# Nanobody design against a Ruminococcus GTP-binding protein

The target is a GTP-binding protein from Ruminococcus sp., possibly a single domain of it.

Target sequence: MHIHLPDERIPEILQAMLNDPNCGTIYRIKGALPLKQNRWLSINLTQKKAELQTVSNGQSVLIVIGDQLNRAALDAHLKAENTDPDYVSI

Starting nanobody, numbered sequentially along the chain: EVQLVESGGGLVQAGGSLRLSCAASGSTIIALAMGWYRQAPGKQRVVVASIRGSGSTDYSNSVKGRFTISRDNAKNTVYLQMNSLKPEDTAVYYCWLSIMVWSQYWGQGTQVTVSS

All structures and binding effects described here are computed predictions, and none has been measured.

## CDR2 and CDR3 along the target helix

R52Q, made on the starting design, lowers predicted affinity sharply. The binder's R52 lies in CDR2, just within reach of E12 on the target helix, and the glutamine variant has no reliable pose. Even at that distance, a positive charge may complement the glutamate in a way that a shorter, neutral side chain cannot. The starting design remains the baseline.

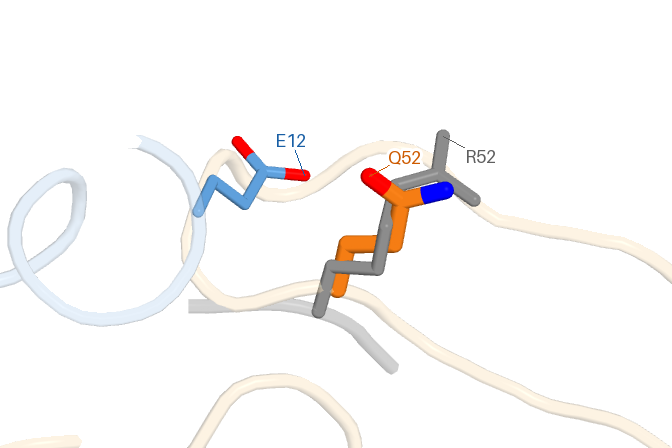
R52Q beside target E12, with the old side chain in gray, the new one in orange and target residues in blue. Here and below, any dashes link polar atoms that lie close in one sampled model; some don't hold up in repeat predictions, and the text doesn't count them.

V101Q, in CDR3, is expected to hurt binding. The valine rests against target Q15 and hydrogen-bonds to it through the backbone. Glutamine keeps both interactions and adds a hydrogen bond to target N19, while binder W102 gains one to the backbone of target Q47. These added contacts do not explain the decline, and the mutation is dropped.

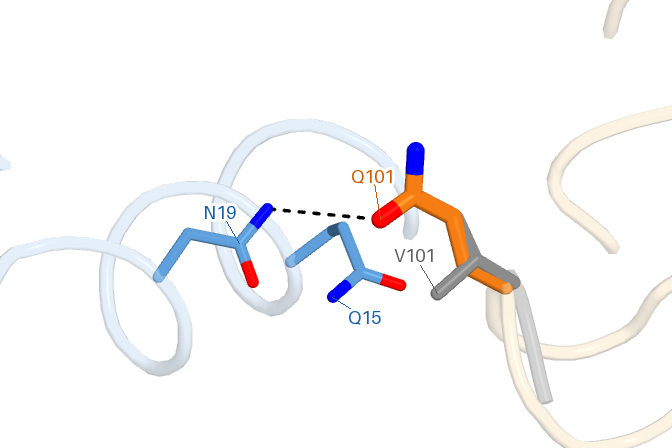
V101Q with target Q15 and N19.

## Nonpolar contacts and the CDR2 edge

With I30D/V101A, predicted affinity falls steeply. Binder I30, in CDR1, sits against target P11 and L41, where the helix meets a strand, and V101 lies on Q15. The variant cannot be placed with confidence. A carboxylate is a poor match for proline and leucine, and alanine offers Q15 less surface, so either mutation could be responsible.

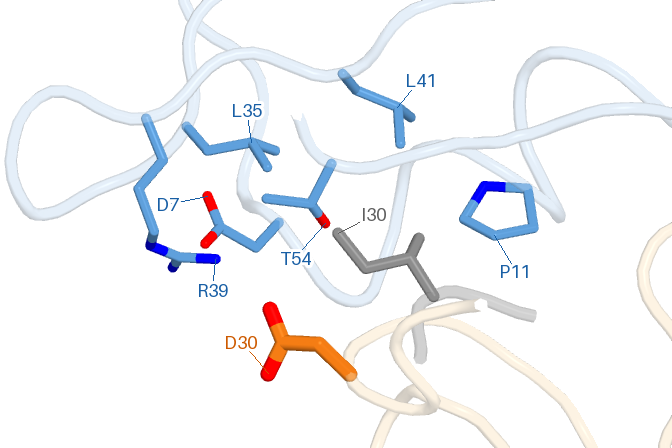
I30D, with the variant laid onto the earlier design's pose, among target D7, P11, L35, R39, L41 and T54.

G53L/M100L is also expected to hurt badly. Binder G53 only grazes target E8, whereas M100 nestles among P11, L14 and Q15 of the helix and L45 and A50 of the strands. No dependable pose emerges. Branched leucine may fit this site less well than flexible methionine, but the added bulk in CDR2 could also contribute.

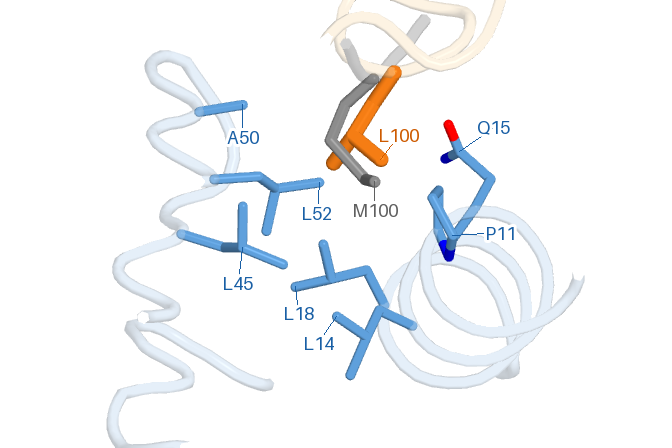
M100L among target P11, L14, Q15, L18, L45, A50 and L52.

I99V/S103N brings a large drop in predicted affinity. Both CDR3 residues face a target strand, with I99 against A50 and L52 and S103 against A50, and the variant's placement is uncertain. Valine is one carbon smaller than isoleucine and may fall short of this nonpolar surface, though its effect cannot be separated from the asparagine's.

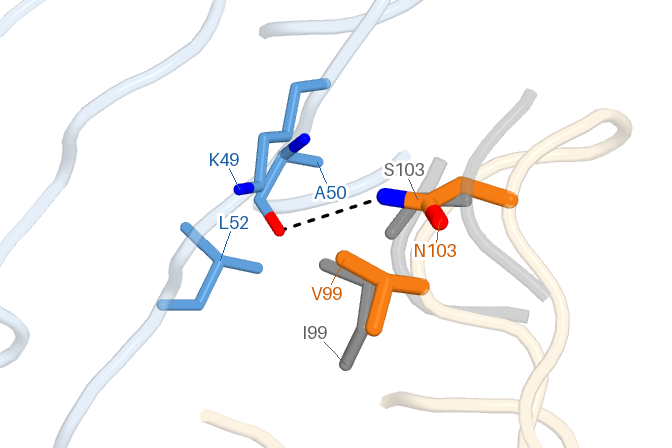
I99V/S103N with target K49, A50 and L52.

G53N on its own lowers predicted affinity. The glycine makes only marginal contact with target E8, and with asparagine there is no trustworthy pose. Asparagine may be awkward to accommodate in this part of CDR2, but the contacts offer no clear cause. The baseline is still the starting design.

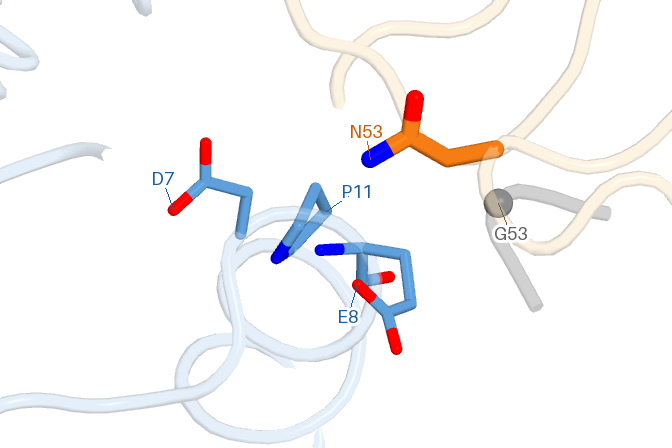
G53N near target D7, E8 and P11.

## CDR1 at the strands, CDR3 at the helix

T28Y/S103L is expected to weaken binding. Binder T28 makes a backbone hydrogen bond to target T54. Tyrosine keeps it, lays its ring against target L35 and R39, and hydrogen-bonds to D7. At binder position 103, leucine touches A50 just as serine does. The richer CDR1 interface gives no hint of why the pair does worse, and the variant is set aside.

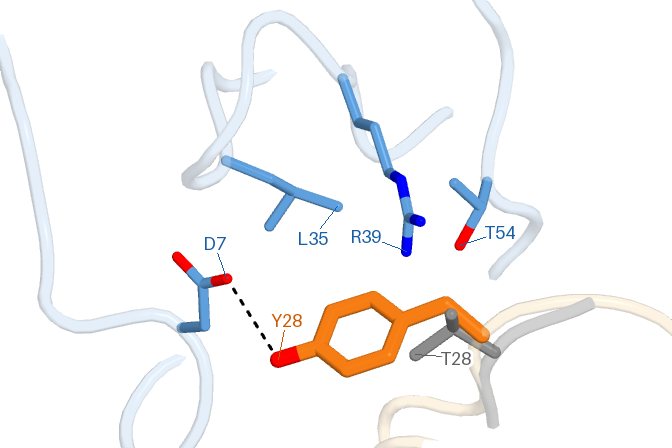
T28Y with target D7, L35, R39 and T54.

Predicted affinity rises with T28Y/V101E. The tyrosine again reaches target D7, L35 and R39 and retains the backbone bond to T54. Glutamate preserves the valine's packing and backbone bond with target Q15 and adds a further hydrogen bond to that residue, whose amide suits a carboxylate partner.

Because T28Y appears in both this variant and the previous one, the accompanying mutation evidently matters: S103L may be costly, V101E may be useful, or both. Tyrosine is never tested alone, so the gain belongs to the pair. T28Y/V101E becomes the baseline.

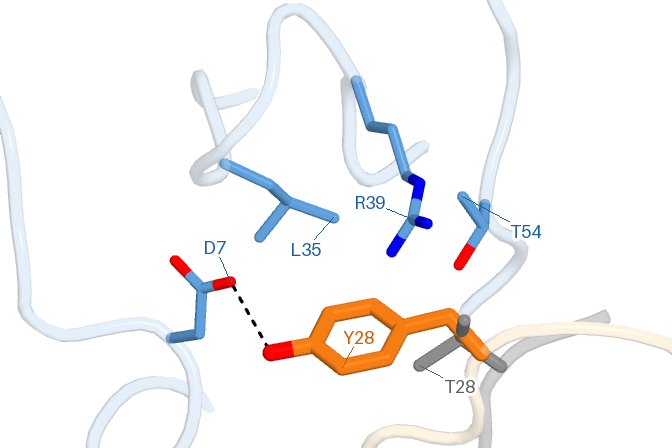
T28Y against target D7, L35, R39 and T54.

On this baseline, S27Y/E101Q makes predicted affinity fall sharply. Binder S27 just brushes target T54, E101 is hydrogen-bonded to Q15, and the variant has no well-defined pose. Glutamine at 101 also does poorly in the starting design, which suggests it is not an equal substitute for glutamate. A bulky tyrosine next to Y28 may be a separate problem.

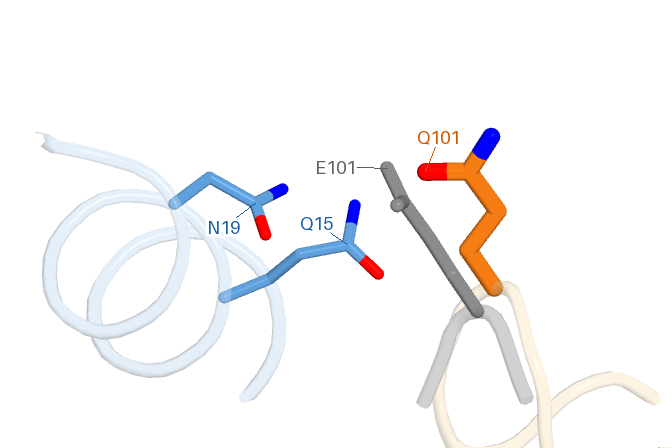
E101Q with target Q15 and N19.

## CDR2 and the helix glutamates

G53R is expected to hurt severely. The binder's glycine lies at the fringe of target E8 and E12, so a positive side chain might seem a natural fit, yet the arginine variant gives no credible pose. Nearby opposite charge is not enough here, perhaps because the guanidinium cannot find a suitable geometry next to binder R52.

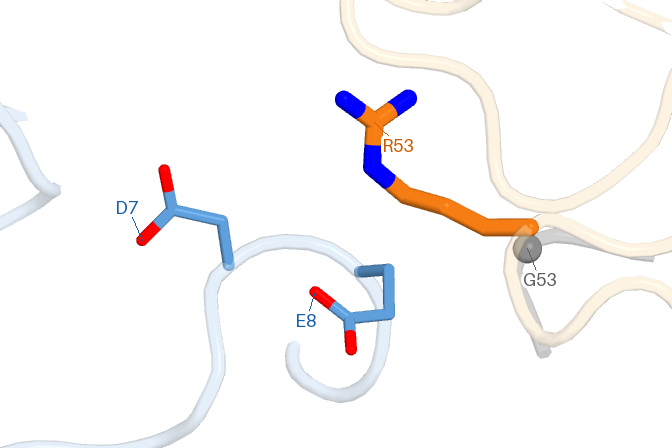
G53R, with the variant laid onto the earlier design's pose, near target D7 and E8.

A large loss of predicted affinity follows R52G/G53T. In the current baseline, binder R52 forms a salt bridge with target E12, while G53 remains peripheral to E8 and E12. The variant cannot be positioned reliably. Loss of the arginine's charge is a plausible cause, consistent with R52Q, although a branched threonine at 53 may also disturb the loop. T28Y/V101E stays as the baseline.

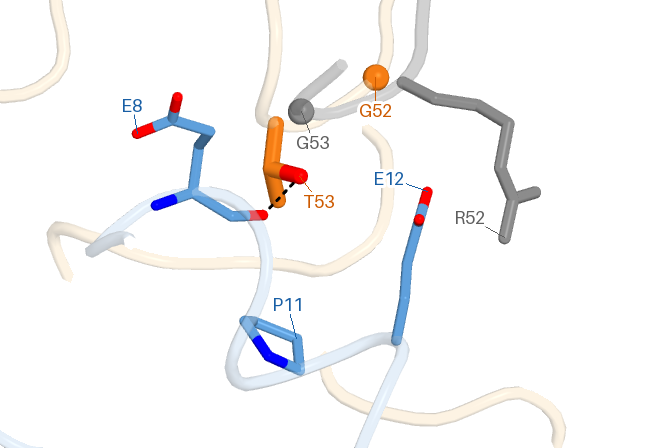
R52G/G53T with target E8, P11 and E12.

## CDR3 at the target's 46–49 loop

W102S raises predicted affinity. The binder's tryptophan spreads over target L18, Q47, K48, K49 and A50 and hydrogen-bonds to the backbone of T46. Serine retains only the contact with K48, but other binder residues gain: Y28 packs against target T54, M100 reaches L52, and S103 hydrogen-bonds to the backbone of A50.

One interpretation is that the large ring, despite its many contacts, keeps the rest of the binder from settling onto the strands. A small polar residue also suits a loop rich in glutamine and lysine. W102S joins the baseline.

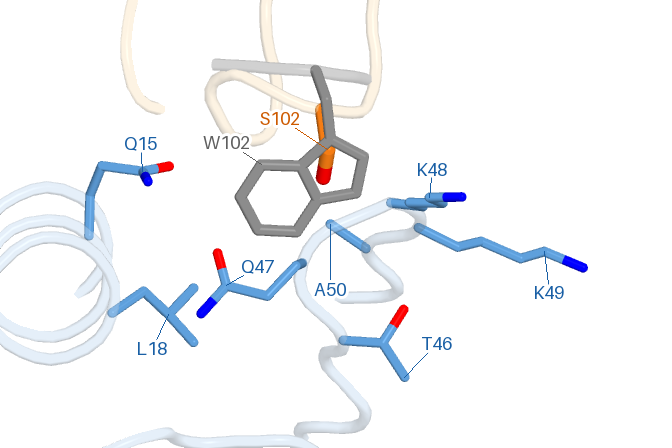
W102S with target Q15, L18, T46, Q47, K48, K49 and A50.

## The surfaces around target P11 and L52

I30N/R52N cuts predicted affinity heavily. In the baseline, binder I30 contacts target D7, P11 and L41, and R52 both lies against E12 and forms a salt bridge with it. The double asparagine variant lacks a convincing pose. It gives up a hydrophobic side chain and a charge pair at once, and either loss would agree with earlier results at these positions.

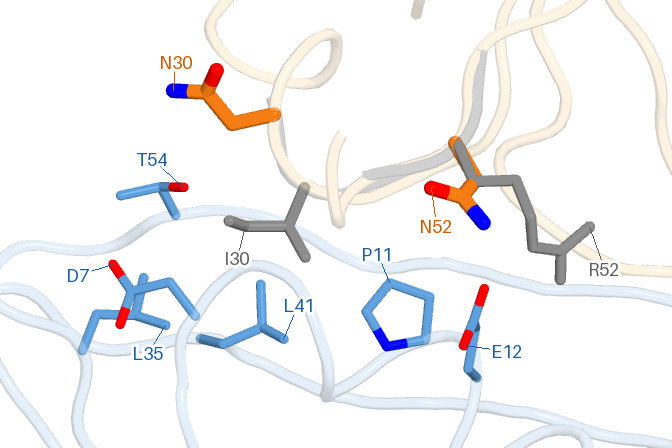
I30N/R52N, with the variant laid onto the earlier design's pose, among target D7, P11, E12, L35, L41 and T54.

Y28K/I99V is expected to do substantial harm. Binder Y28 covers target L35, R39 and T54, with a hydrogen bond to D7 and a backbone bond to T54, while I99 rests on L52. No reliable arrangement is found for the variant. Lysine lacks the flat ring and would bring positive charge close to R39. However, I99V has now appeared in two unfavorable pairs and may account for some or all of the loss.

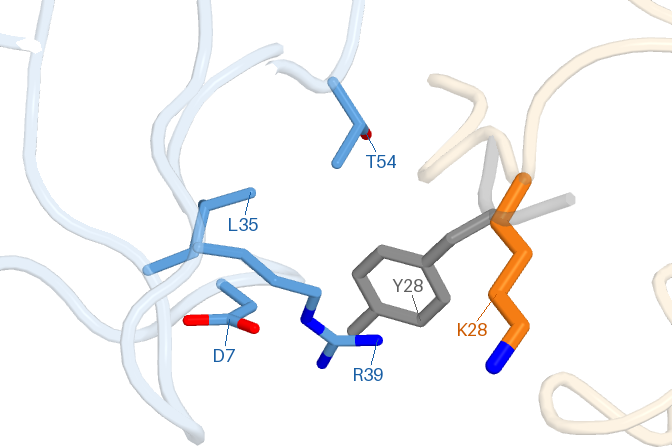
Y28K, with the variant laid onto the earlier design's pose, near target D7, L35, R39 and T54.

Predicted affinity plunges with M100Q. The binder's methionine occupies a pocket formed by target P11, L14, Q15, L45, A50 and L52, and the glutamine variant has no dependable pose. The two side chains are similar in length, so the likely problem is burying a polar amide among mostly nonpolar groups. This single mutation points directly to the importance of M100, and the baseline is unchanged.

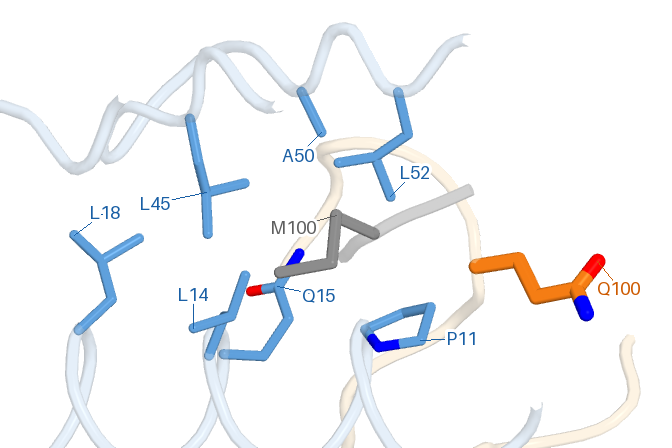
M100Q among target P11, L14, Q15, L18, L45, A50 and L52.

## The edges at target E8 and A50

G53M/S103Q is expected to help. Methionine packs against target E8, which glycine scarcely reaches, and neighboring binder S54 gains a hydrogen bond to E12. Glutamine at 103 stays in contact with target A50 but loses the serine's bond to its backbone. Binder Y28 also loses its packing on T54, and E101 its extra hydrogen bond to Q15.

A flexible, uncharged methionine may lie along the glutamate's aliphatic stem more readily than the other residues tried at 53. Closer CDR2 contact could then outweigh the losses, but neither mutation is tested alone. Both are kept.

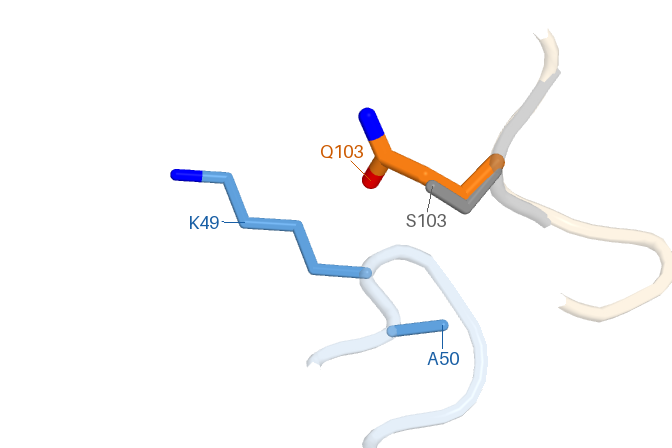
S103Q with target K49 and A50.

## The resulting interface

The best design overall carries T28Y/G53M/V101E/W102S/S103Q. Its predicted affinity is far above that of the starting design, and its interface is modelled with confidence.

Final nanobody sequence: EVQLVESGGGLVQAGGSLRLSCAASGSYIIALAMGWYRQAPGKQRVVVASIRMSGSTDYSNSVKGRFTISRDNAKNTVYLQMNSLKPEDTAVYYCWLSIMESQQYWGQGTQVTVSS

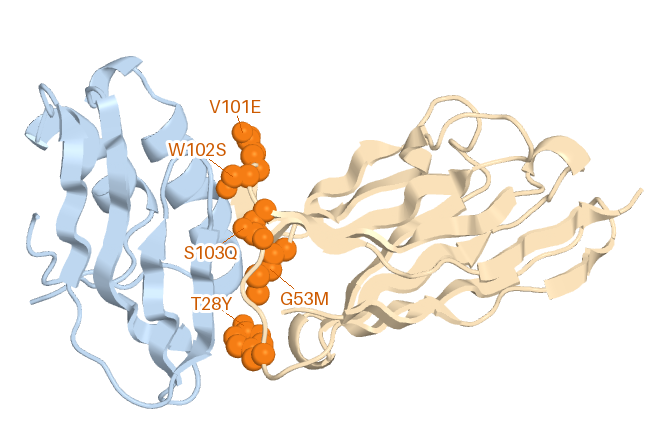
The whole final complex, with the target in pale blue, the binder in pale orange and side chains that differ from the start as orange spheres.

## What the target wants from a binder

The predictions favor hydrophobic side chains where the target's helix meets its strands. Binder M100 fills the pocket around target L14, L45 and A50, I30 covers P11, L35 and L41, and I99 rests on L52. L32 adds contact with P11 and E12 but is never varied. Support is clearest for M100, since I30 and I99 are only changed in pairs.

Along the target helix, they favor binder R52 paired with E12, supported by a hydrogen bond from S54, and E101 against Q15. Tyrosine at binder position 28 spans target D7, L35 and R39 while its backbone bonds to T54. A small serine at 102 is preferred to tryptophan beside the target loop, and M53 and Q103 are favored as a pair.

The predictions argue against polar replacements at binder positions 30 and 100, removing the charge at 52, shortening I99, glutamine at 101, and asparagine or arginine at 53. They also caution against judging a side chain by its contacts alone, since V101Q adds hydrogen bonds and is expected to hurt, while W102S gives up most of its own contacts and is expected to help.